# A nanobody against the RGS domain of rat RGS9

The starting design is a nanobody that sits across helices and loops of the RGS domain of rat Regulator of G-protein signaling 9, touching it with its framework and all three CDR loops.

Target sequence: RWAFNFSELIRDPKGRQSFQYFLKKEFSGENLGFWEACEDLKYGDQSKVKEKAEEIYKLFLAPGARRWINIDGKTMDITVKGLRHPHRYVLDAAQTHIYMLMKKDSYARYLKSPIYKEMLAK

Starting binder sequence: QLQLQESGPGLVKPSETLSLTCTVSGGSSSSGYIREGWIRQPPGKGLEWIGHIYNGETTYYNPSLENRVTISVDTSKNQFSLKLSSVTAADTAVYYCARKEIYYGSGRSKLVRGQGTLVTVSS

Backbone model:
């Protein structure tokens, strides 16, 4: 059950969709969006890694980004430096930070939300 | 203590523009980042995110609404607004404004919502 394991929630397509619906109502949809983009960078088309990394930077990381994510300054510095020579794992530190942010903050509220409760009641 | 209050007409005619204002009052925040925006709940349905603007500059809208929606900020009046054009009966809902304060470096945030205002789209 998703109530005991955040990893099981976000790795299941239905769980991820339900959680994203919840995050959008808290103006936090960027967090899962970024996590998903990092998955696509790692496991998607290798020939597009440079292009995708630049798109992720502009959308989630750059100053004034439309979907800016709140990661600590040290993680941001490591990530920006790595993006000078992007590879498919360049965003791992940032992705881990966002995973933990969602797990420690949003996940508990999701489990108490009407969205999750309605899914359980069927 | 941060408080939000929606204001605007409760009745809007089809094809016209729904216009709401949210007035922000109360405490100061040391947060570096602010998201202000709108959600709605049609009768008998779940909440739907409309969109938000952060730091008064960058907008992000629900793709299903984005060609009809504008969110803007008037910092001199501590207000932000929603305009939704070309409304139909499907836009009848309780509209809530909300403000999220993001505390840089901690990963924490706080979301406050208004009480909501019913907007009915009817001839």
């Amino acid at each position: 059950r998703w109530a005991f394991n955040f990893s099981e929630l976000i790795r299941d397509p239905k769980g991820r969709q339900s959680f994203q619906y919840f995050l959008k109502k808290e103006f936090s949809g960027e967090n899962l969006g970024f996590w998903e983009a990092c998955e696509d960078l790692k496991y998607g088309d290798q020939s597009k890694v440079k292009e995708k990394a630049e798109e992720i930077y502009k959308l989630f990381l750059a100053p004034g980004a439309r979907r800016w994510i709140n990661i600590d300054g040290k993680t941001m510095d490591i990530t920006v430096k790595g993006l000078r020579h992007p590879h498919r794992y360049v965003l791992d530190a940032a992705q881990t930070h966002i995973y933990m942010l969602m797990k420690k903050d949003s996940y508990a509220r999701y489990l108490k939300s009407p969205i999750y409760k309605e899914m359980l009641a069927k | 203590q941060l408080q939000l209050q929606e204001s605007g007409p409760g009745l809007v005619k089809p094809s016209e523009t729904l216009s709401l204002t949210c007035t922000v009052s109360g405490g100061s925040s040391s947060s570096g980042y602010i998201r202000e925006g709108w959600i709605r709940q049609p009768p008998g349905k779940g909440l739907e995110w409309i969109g938000h603007i952060y730091n008064g500059e960058t907008t992000y809208y629900n793709p299903s609404l984005e060609n009809r929606v504008t969110i803007s900020v008037d910092t001199s009046k501590n207000q932000f607004s929603l305009k939704l054009s070309s409304v139909t009966a499907a836009d009848t809902a309780v509209y809530y404004c909300a403000r999220k304060e993001i505390y840089y470096g901690s990963g924490r945030s706080k979301l406050v919502r208004g009480q909501g205002t019913l907007v009915t789209v009817s001839s």

Residues are numbered sequentially along each chain, without an antibody numbering scheme. The binder's Arg35, Trp49, His52, Ala98, Lys100 and Leu111 surround target Phe27, while its Tyr33, Tyr54 and Tyr104 lie against target Trp68. All structures and binding effects here are computed predictions, with no experimental measurement behind them.

Every mutation is in the binder, and each mutant is compared with the parent sequence, the best design up to that point.

## Around target Phe27 and Trp68

Problem: Arg35 in CDR1 lies against target Phe27, forms a salt bridge with target Glu30, and hydrogen-bonds to the target backbone at Phe27 and Trp68. What does mutating arginine 35 to lysine do?

Solution: It gives a slight predicted gain, and this mutant becomes the parent sequence. Lysine keeps everything except the Trp68 bond, so its slimmer tip may fit more easily while supplying the same charge.

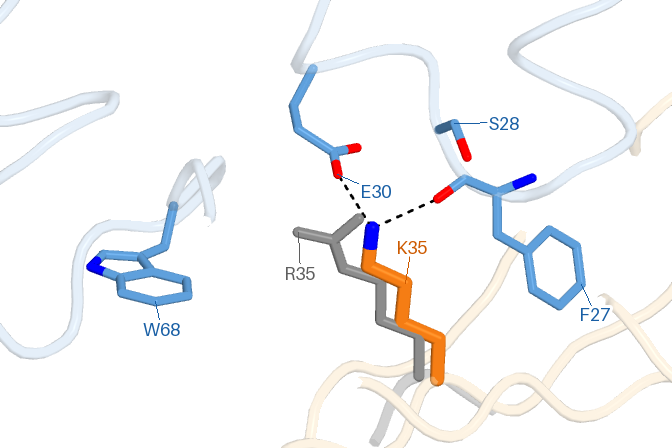
Arginine 35 to lysine, with the old side chain gray, the new one orange, and target Phe27, Ser28, Glu30 and Trp68 blue. In every panel, a dashed line is a polar contact in that particular model; some don't hold up in repeat predictions, and the text doesn't count them.

Problem: Lys100 in CDR3 touches target Phe27 and hydrogen-bonds to the target's Ser28 and Glu26 backbone. How does lysine 100 to arginine fare?

Solution: A slight loss is predicted. Arginine keeps only the Glu26 bond and comes near target Arg109, where repulsion between like charges may count against it.

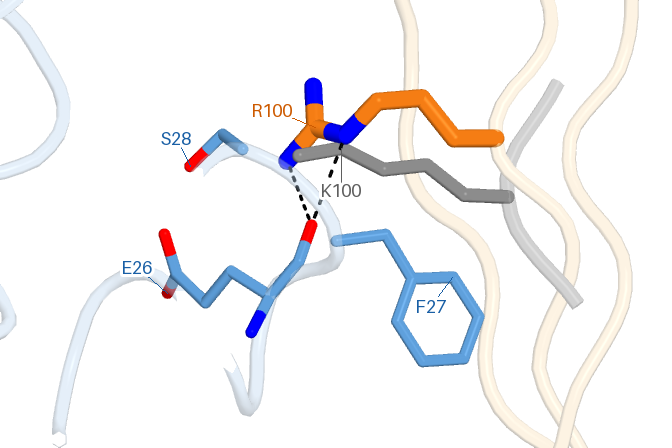
Lysine 100 to arginine, with target Glu26, Phe27 and Ser28.

Problem: His52 in CDR2 rests against target Phe27. What follows from histidine 52 to tryptophan?

Solution: The predicted loss is large. The binder can no longer be placed reliably, perhaps because the double ring crowds the space around Phe27.

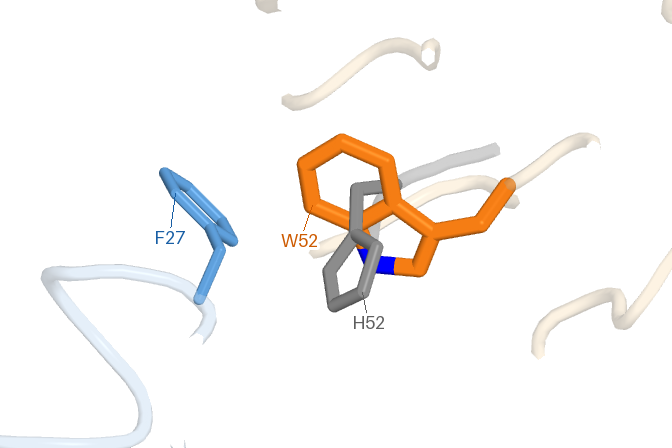
Histidine 52 to tryptophan, beside target Phe27.

Problem: Tyr33 in CDR1 leans on target Trp68. What is the effect of tyrosine 33 to phenylalanine?

Solution: This is a predicted loss, and the binding pose becomes uncertain. Only a hydroxyl is removed, which suggests that it matters, though the contacts do not show why.

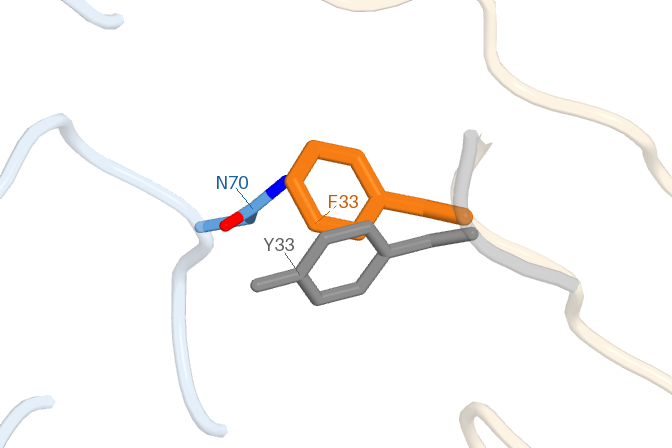
Tyrosine 33 to phenylalanine near target Asn70, with the old binder laid onto the new pose.

Problem: Lys35 touches target Phe27, bonds to its backbone and pairs with target Glu30. How does lysine 35 to leucine compare?

Solution: It brings a large predicted loss, with no dependable placement on the target. Leucine's side chain can form neither the salt bridge nor the hydrogen bond, which is the likely cause.

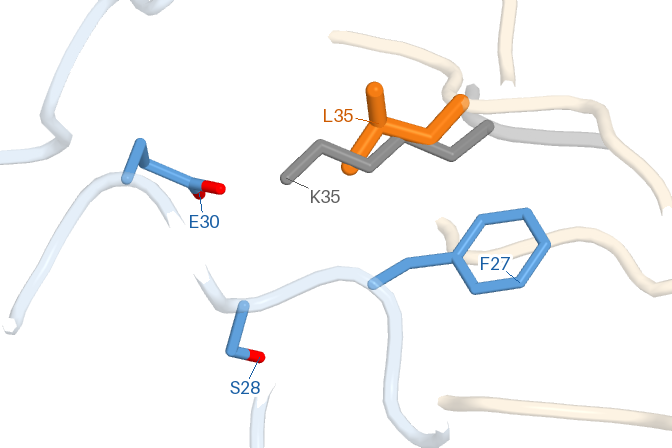
Lysine 35 to leucine, with target Phe27, Ser28 and Glu30.

Problem: Tyr104 in CDR3 lies against target Trp68. What does tyrosine 104 to proline do?

Solution: A gain is predicted, and proline enters the parent sequence. It still touches Trp68, although binder Thr59 loses its backbone bond to target Arg66. Proline restricts the backbone and may hold CDR3 in a useful shape.

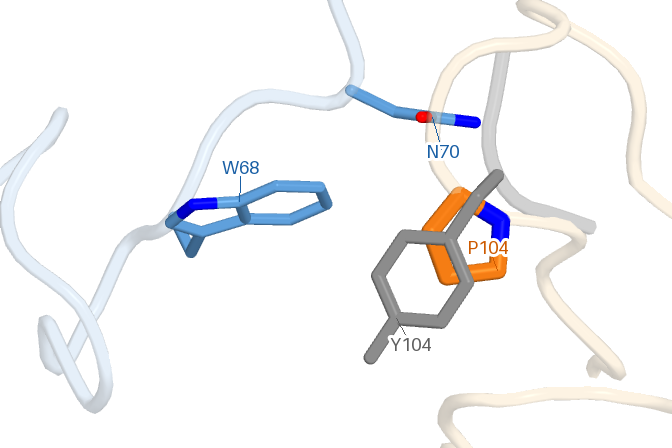
Tyrosine 104 to proline, beside target Trp68 and Asn70.

Problem: Pro104 now makes that contact with target Trp68. What about proline 104 to histidine?

Solution: The mutant shows a predicted loss. Histidine also touches Trp68, but binder Tyr103 and Gly105 lose backbone bonds to target Asn70 while binder Ser106 gains one. This rearrangement fits the idea that proline shapes the loop.

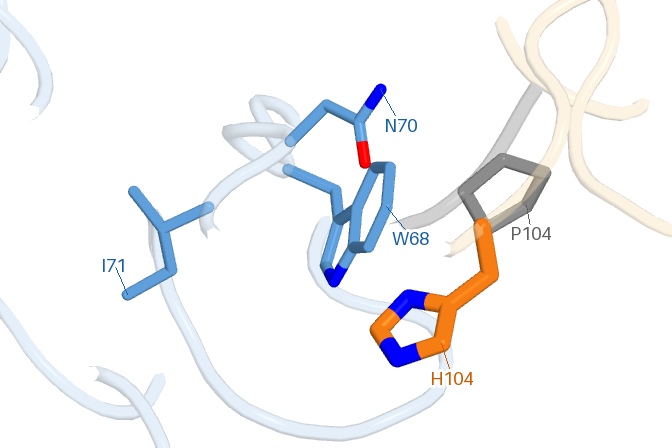
Proline 104 to histidine, with target Trp68, Asn70 and Ile71.

Problem: His52 sets its ring against target Phe27. How does histidine 52 to alanine fare?

Solution: A large predicted loss follows. Alanine still touches Phe27, but a methyl group probably covers much less of it. Binder Trp49 also parts from target Lys25.

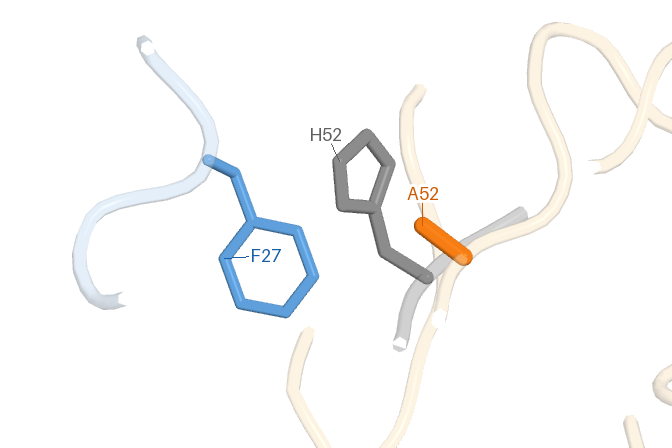
Histidine 52 to alanine, beside target Phe27.

Problem: Leu111 in CDR3 touches target Glu26 and Phe27. What comes of leucine 111 to arginine?

Solution: The result is a slight predicted loss. Arginine forms a salt bridge with target Asp105, but gives up leucine's packing and approaches the like charge of target Arg109. Those costs seem to outweigh the new pairing.

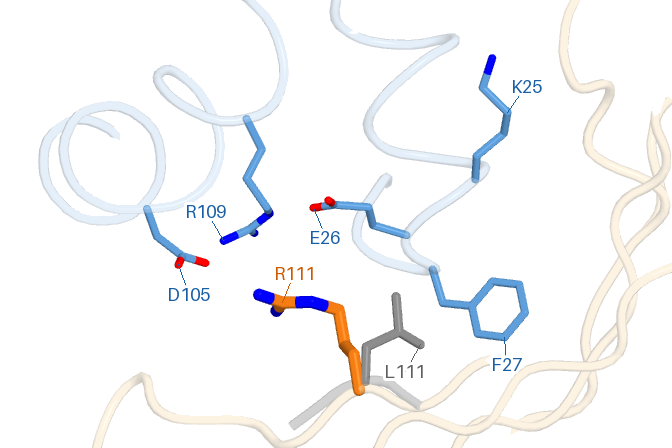
Leucine 111 to arginine, with target Glu26, Phe27, Asp105 and Arg109.

Problem: Ala98, at the base of CDR3, touches target Phe27. What does alanine 98 to glutamate do?

Solution: It causes a large predicted loss and leaves the pose in doubt. A longer, charged side chain is probably hard to bury beside the nonpolar ring.

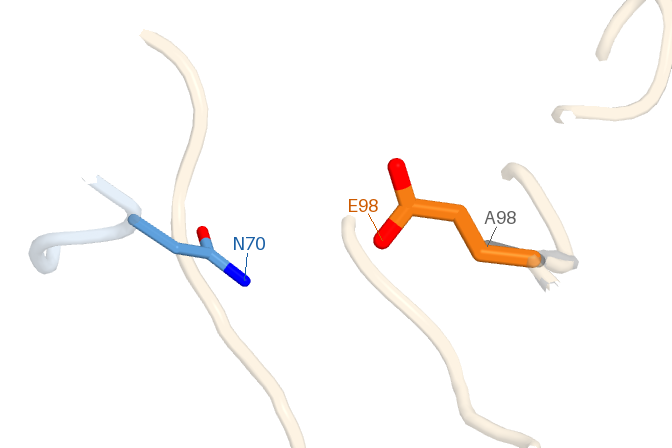
Alanine 98 to glutamate near target Asn70, with the old binder laid onto the new pose.

## Along CDR2 and CDR3

Problem: Tyr60 in CDR2 lies along target Arg66 and Arg67 and hydrogen-bonds to the Arg66 backbone. How does tyrosine 60 to aspartate compare?

Solution: It yields a predicted gain and joins the parent sequence. Aspartate makes no consistent target contact in this model, so direct contacts do not explain the result. General attraction to the two arginines is plausible.

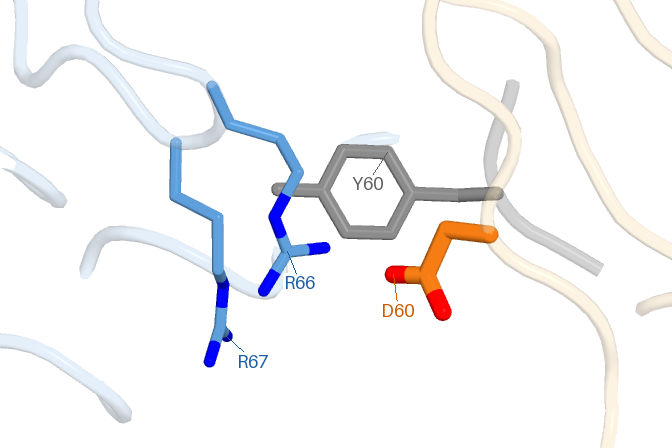
Tyrosine 60 to aspartate, beside target Arg66 and Arg67.

Problem: Ala98 sits against target Phe27. What follows from alanine 98 to valine?

Solution: The prediction is essentially unchanged, and alanine stays. Valine keeps the Phe27 contact, suggesting room for a modest nonpolar side chain. New contacts from binder Tyr54 to target Gly64 and Ala65 bring no net benefit.

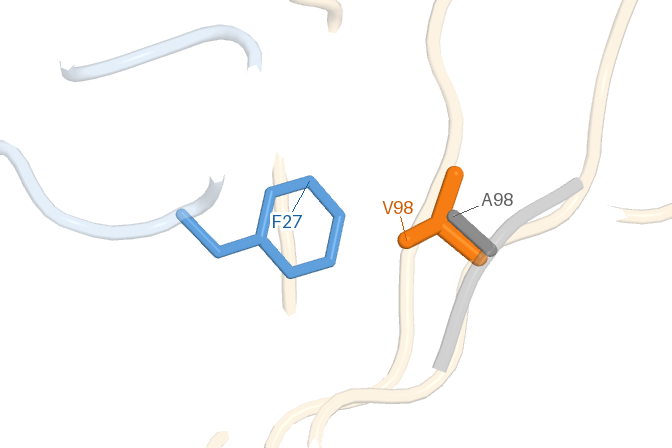
Alanine 98 to valine, beside target Phe27.

Problem: Tyr103 in CDR3 makes a backbone hydrogen bond to target Asn70. What is the effect of tyrosine 103 to serine?

Solution: Neither gain nor loss is predicted, so tyrosine remains. Serine makes the same backbone bond, implying that the ring adds little here.

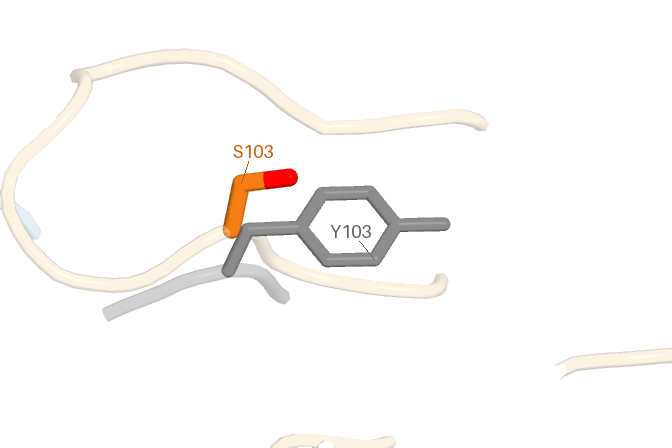
Tyrosine 103 to serine, with no target residue close enough to be drawn.

Problem: Gly107 in CDR3 only grazes target Asn70 and Leu101. What does glycine 107 to tyrosine do?

Solution: A predicted gain makes this mutant the parent sequence. The ring lies against target His97, Met100, Leu101 and Lys104, and probably helps by covering a helical surface that glycine leaves open.

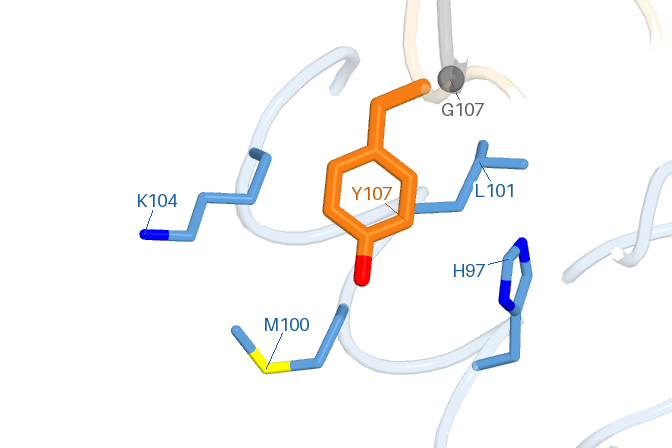
Glycine 107 to tyrosine near target His97, Met100, Leu101 and Lys104, with the old binder laid onto the new pose.

Problem: Tyr107 spans those four target residues. How does tyrosine 107 to glutamine fare?

Solution: A loss is predicted. Glutamine hydrogen-bonds to target His97 but gives up the packing, so broad coverage seems worth more than one polar bond. Elsewhere, binder Asp60 loses a salt bridge that it makes with target Arg67 in the parent sequence.

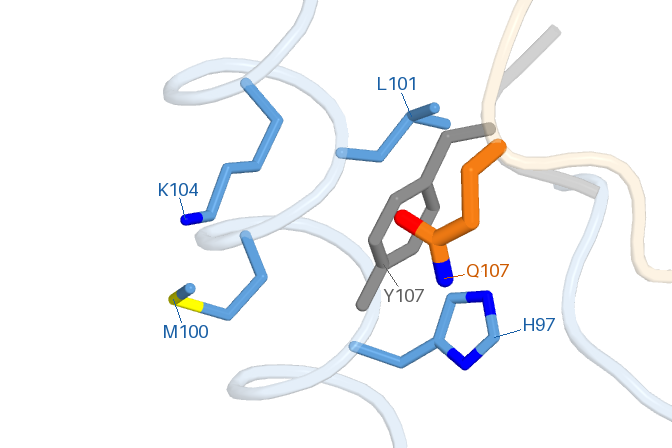
Tyrosine 107 to glutamine, with target His97, Met100, Leu101 and Lys104.

## Beside target Phe27 and Glu30

Problem: His52 borders target Phe27. What comes of histidine 52 to lysine?

Solution: The predicted loss is large. Lysine touches Phe27, but binder Lys100 no longer does, and binder Asp60 loses its bridge to target Arg67. Since tryptophan and alanine also fare badly, the site appears to suit histidine's compact ring.

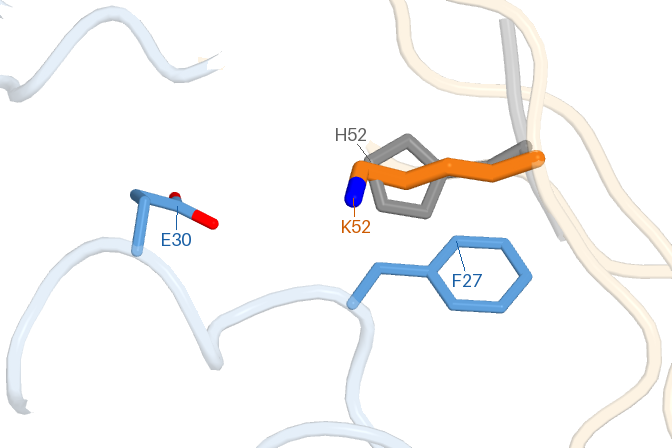
Histidine 52 to lysine, with target Phe27 and Glu30.

Problem: Lys35 bridges to target Glu30 and meets target Phe27 through packing and a hydrogen bond to its backbone. What does lysine 35 to phenylalanine do?

Solution: It produces a large predicted loss. Phenylalanine touches Phe27 but makes neither polar interaction, and binder Ile39 loses contact with target Lys25 and Phe27. As with leucine, nonpolar bulk seems no substitute for the charge.

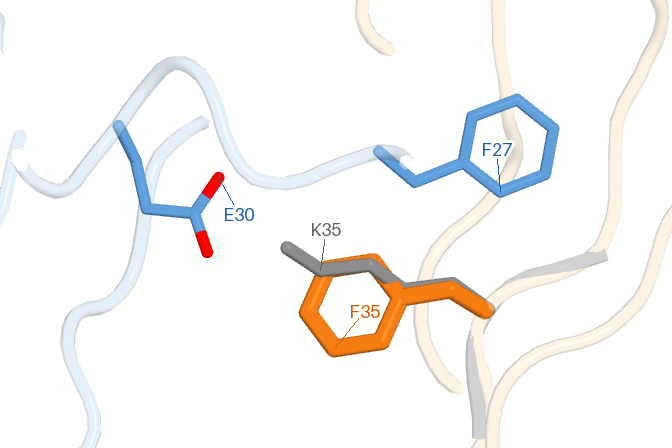
Lysine 35 to phenylalanine, with target Phe27 and Glu30.

Problem: Lys35 holds the same contacts with target Phe27 and Glu30. How does lysine 35 to tyrosine compare?

Solution: Again a large loss is predicted. Tyrosine touches Phe27 and hydrogen-bonds to the target's Glu30 and Trp68 backbone, while binder Ile39 again loses its contacts. Neutral hydrogen bonds apparently cannot replace the salt bridge, and the ring may disturb nearby packing.

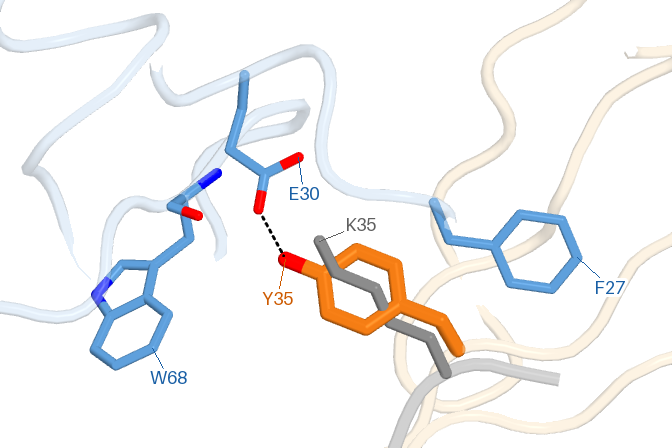
Lysine 35 to tyrosine, with target Phe27, Glu30 and Trp68.

## The whole interface

The best design combines arginine 35 to lysine, tyrosine 60 to aspartate, tyrosine 104 to proline and glycine 107 to tyrosine. It shows a large predicted gain over the start, and its interface is modelled with confidence.

Final binder sequence: QLQLQESGPGLVKPSETLSLTCTVSGGSSSSGYIKEGWIRQPPGKGLEWIGHIYNGETTDYNPSLENRVTISVDTSKNQFSLKLSSVTAADTAVYYCARKEIYPGSYRSKLVRGQGTLVTVSS

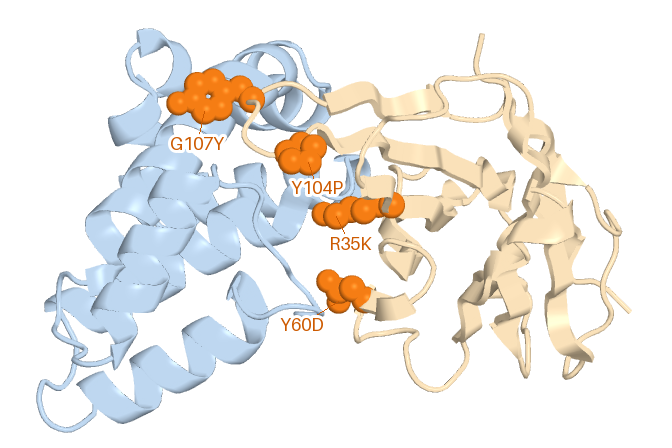
The final complex, with the target pale blue, the binder pale orange, and side chains that differ from the start as orange spheres.

The predictions favor a binder that closely encloses target Phe27. That means histidine at binder position 52, a small nonpolar residue such as alanine or valine at 98, and a positive charge at 35, preferably lysine, to pair with target Glu30. Binder Lys100 and Leu111 and the framework's Ile39 and Trp49 complete the enclosure.

Farther out, they favor binder Tyr33 against target Trp68, and binder Asp60, which pairs with target Arg66 and Arg67 in the final model. In CDR3, proline at 104 may steady the backbone that bonds to target Asn70, tyrosine at 107 covers the target helix from His97 to Lys104, and position 103 accepts tyrosine or serine.

The binder changes they disfavor are uncharged side chains at 35, larger, smaller or flexible charged replacements at 52, glutamate at 98, removal of the hydroxyl at 33 and loss of the ring at 107. More mildly, they count against arginine at 100 or 111, where it approaches target Arg109.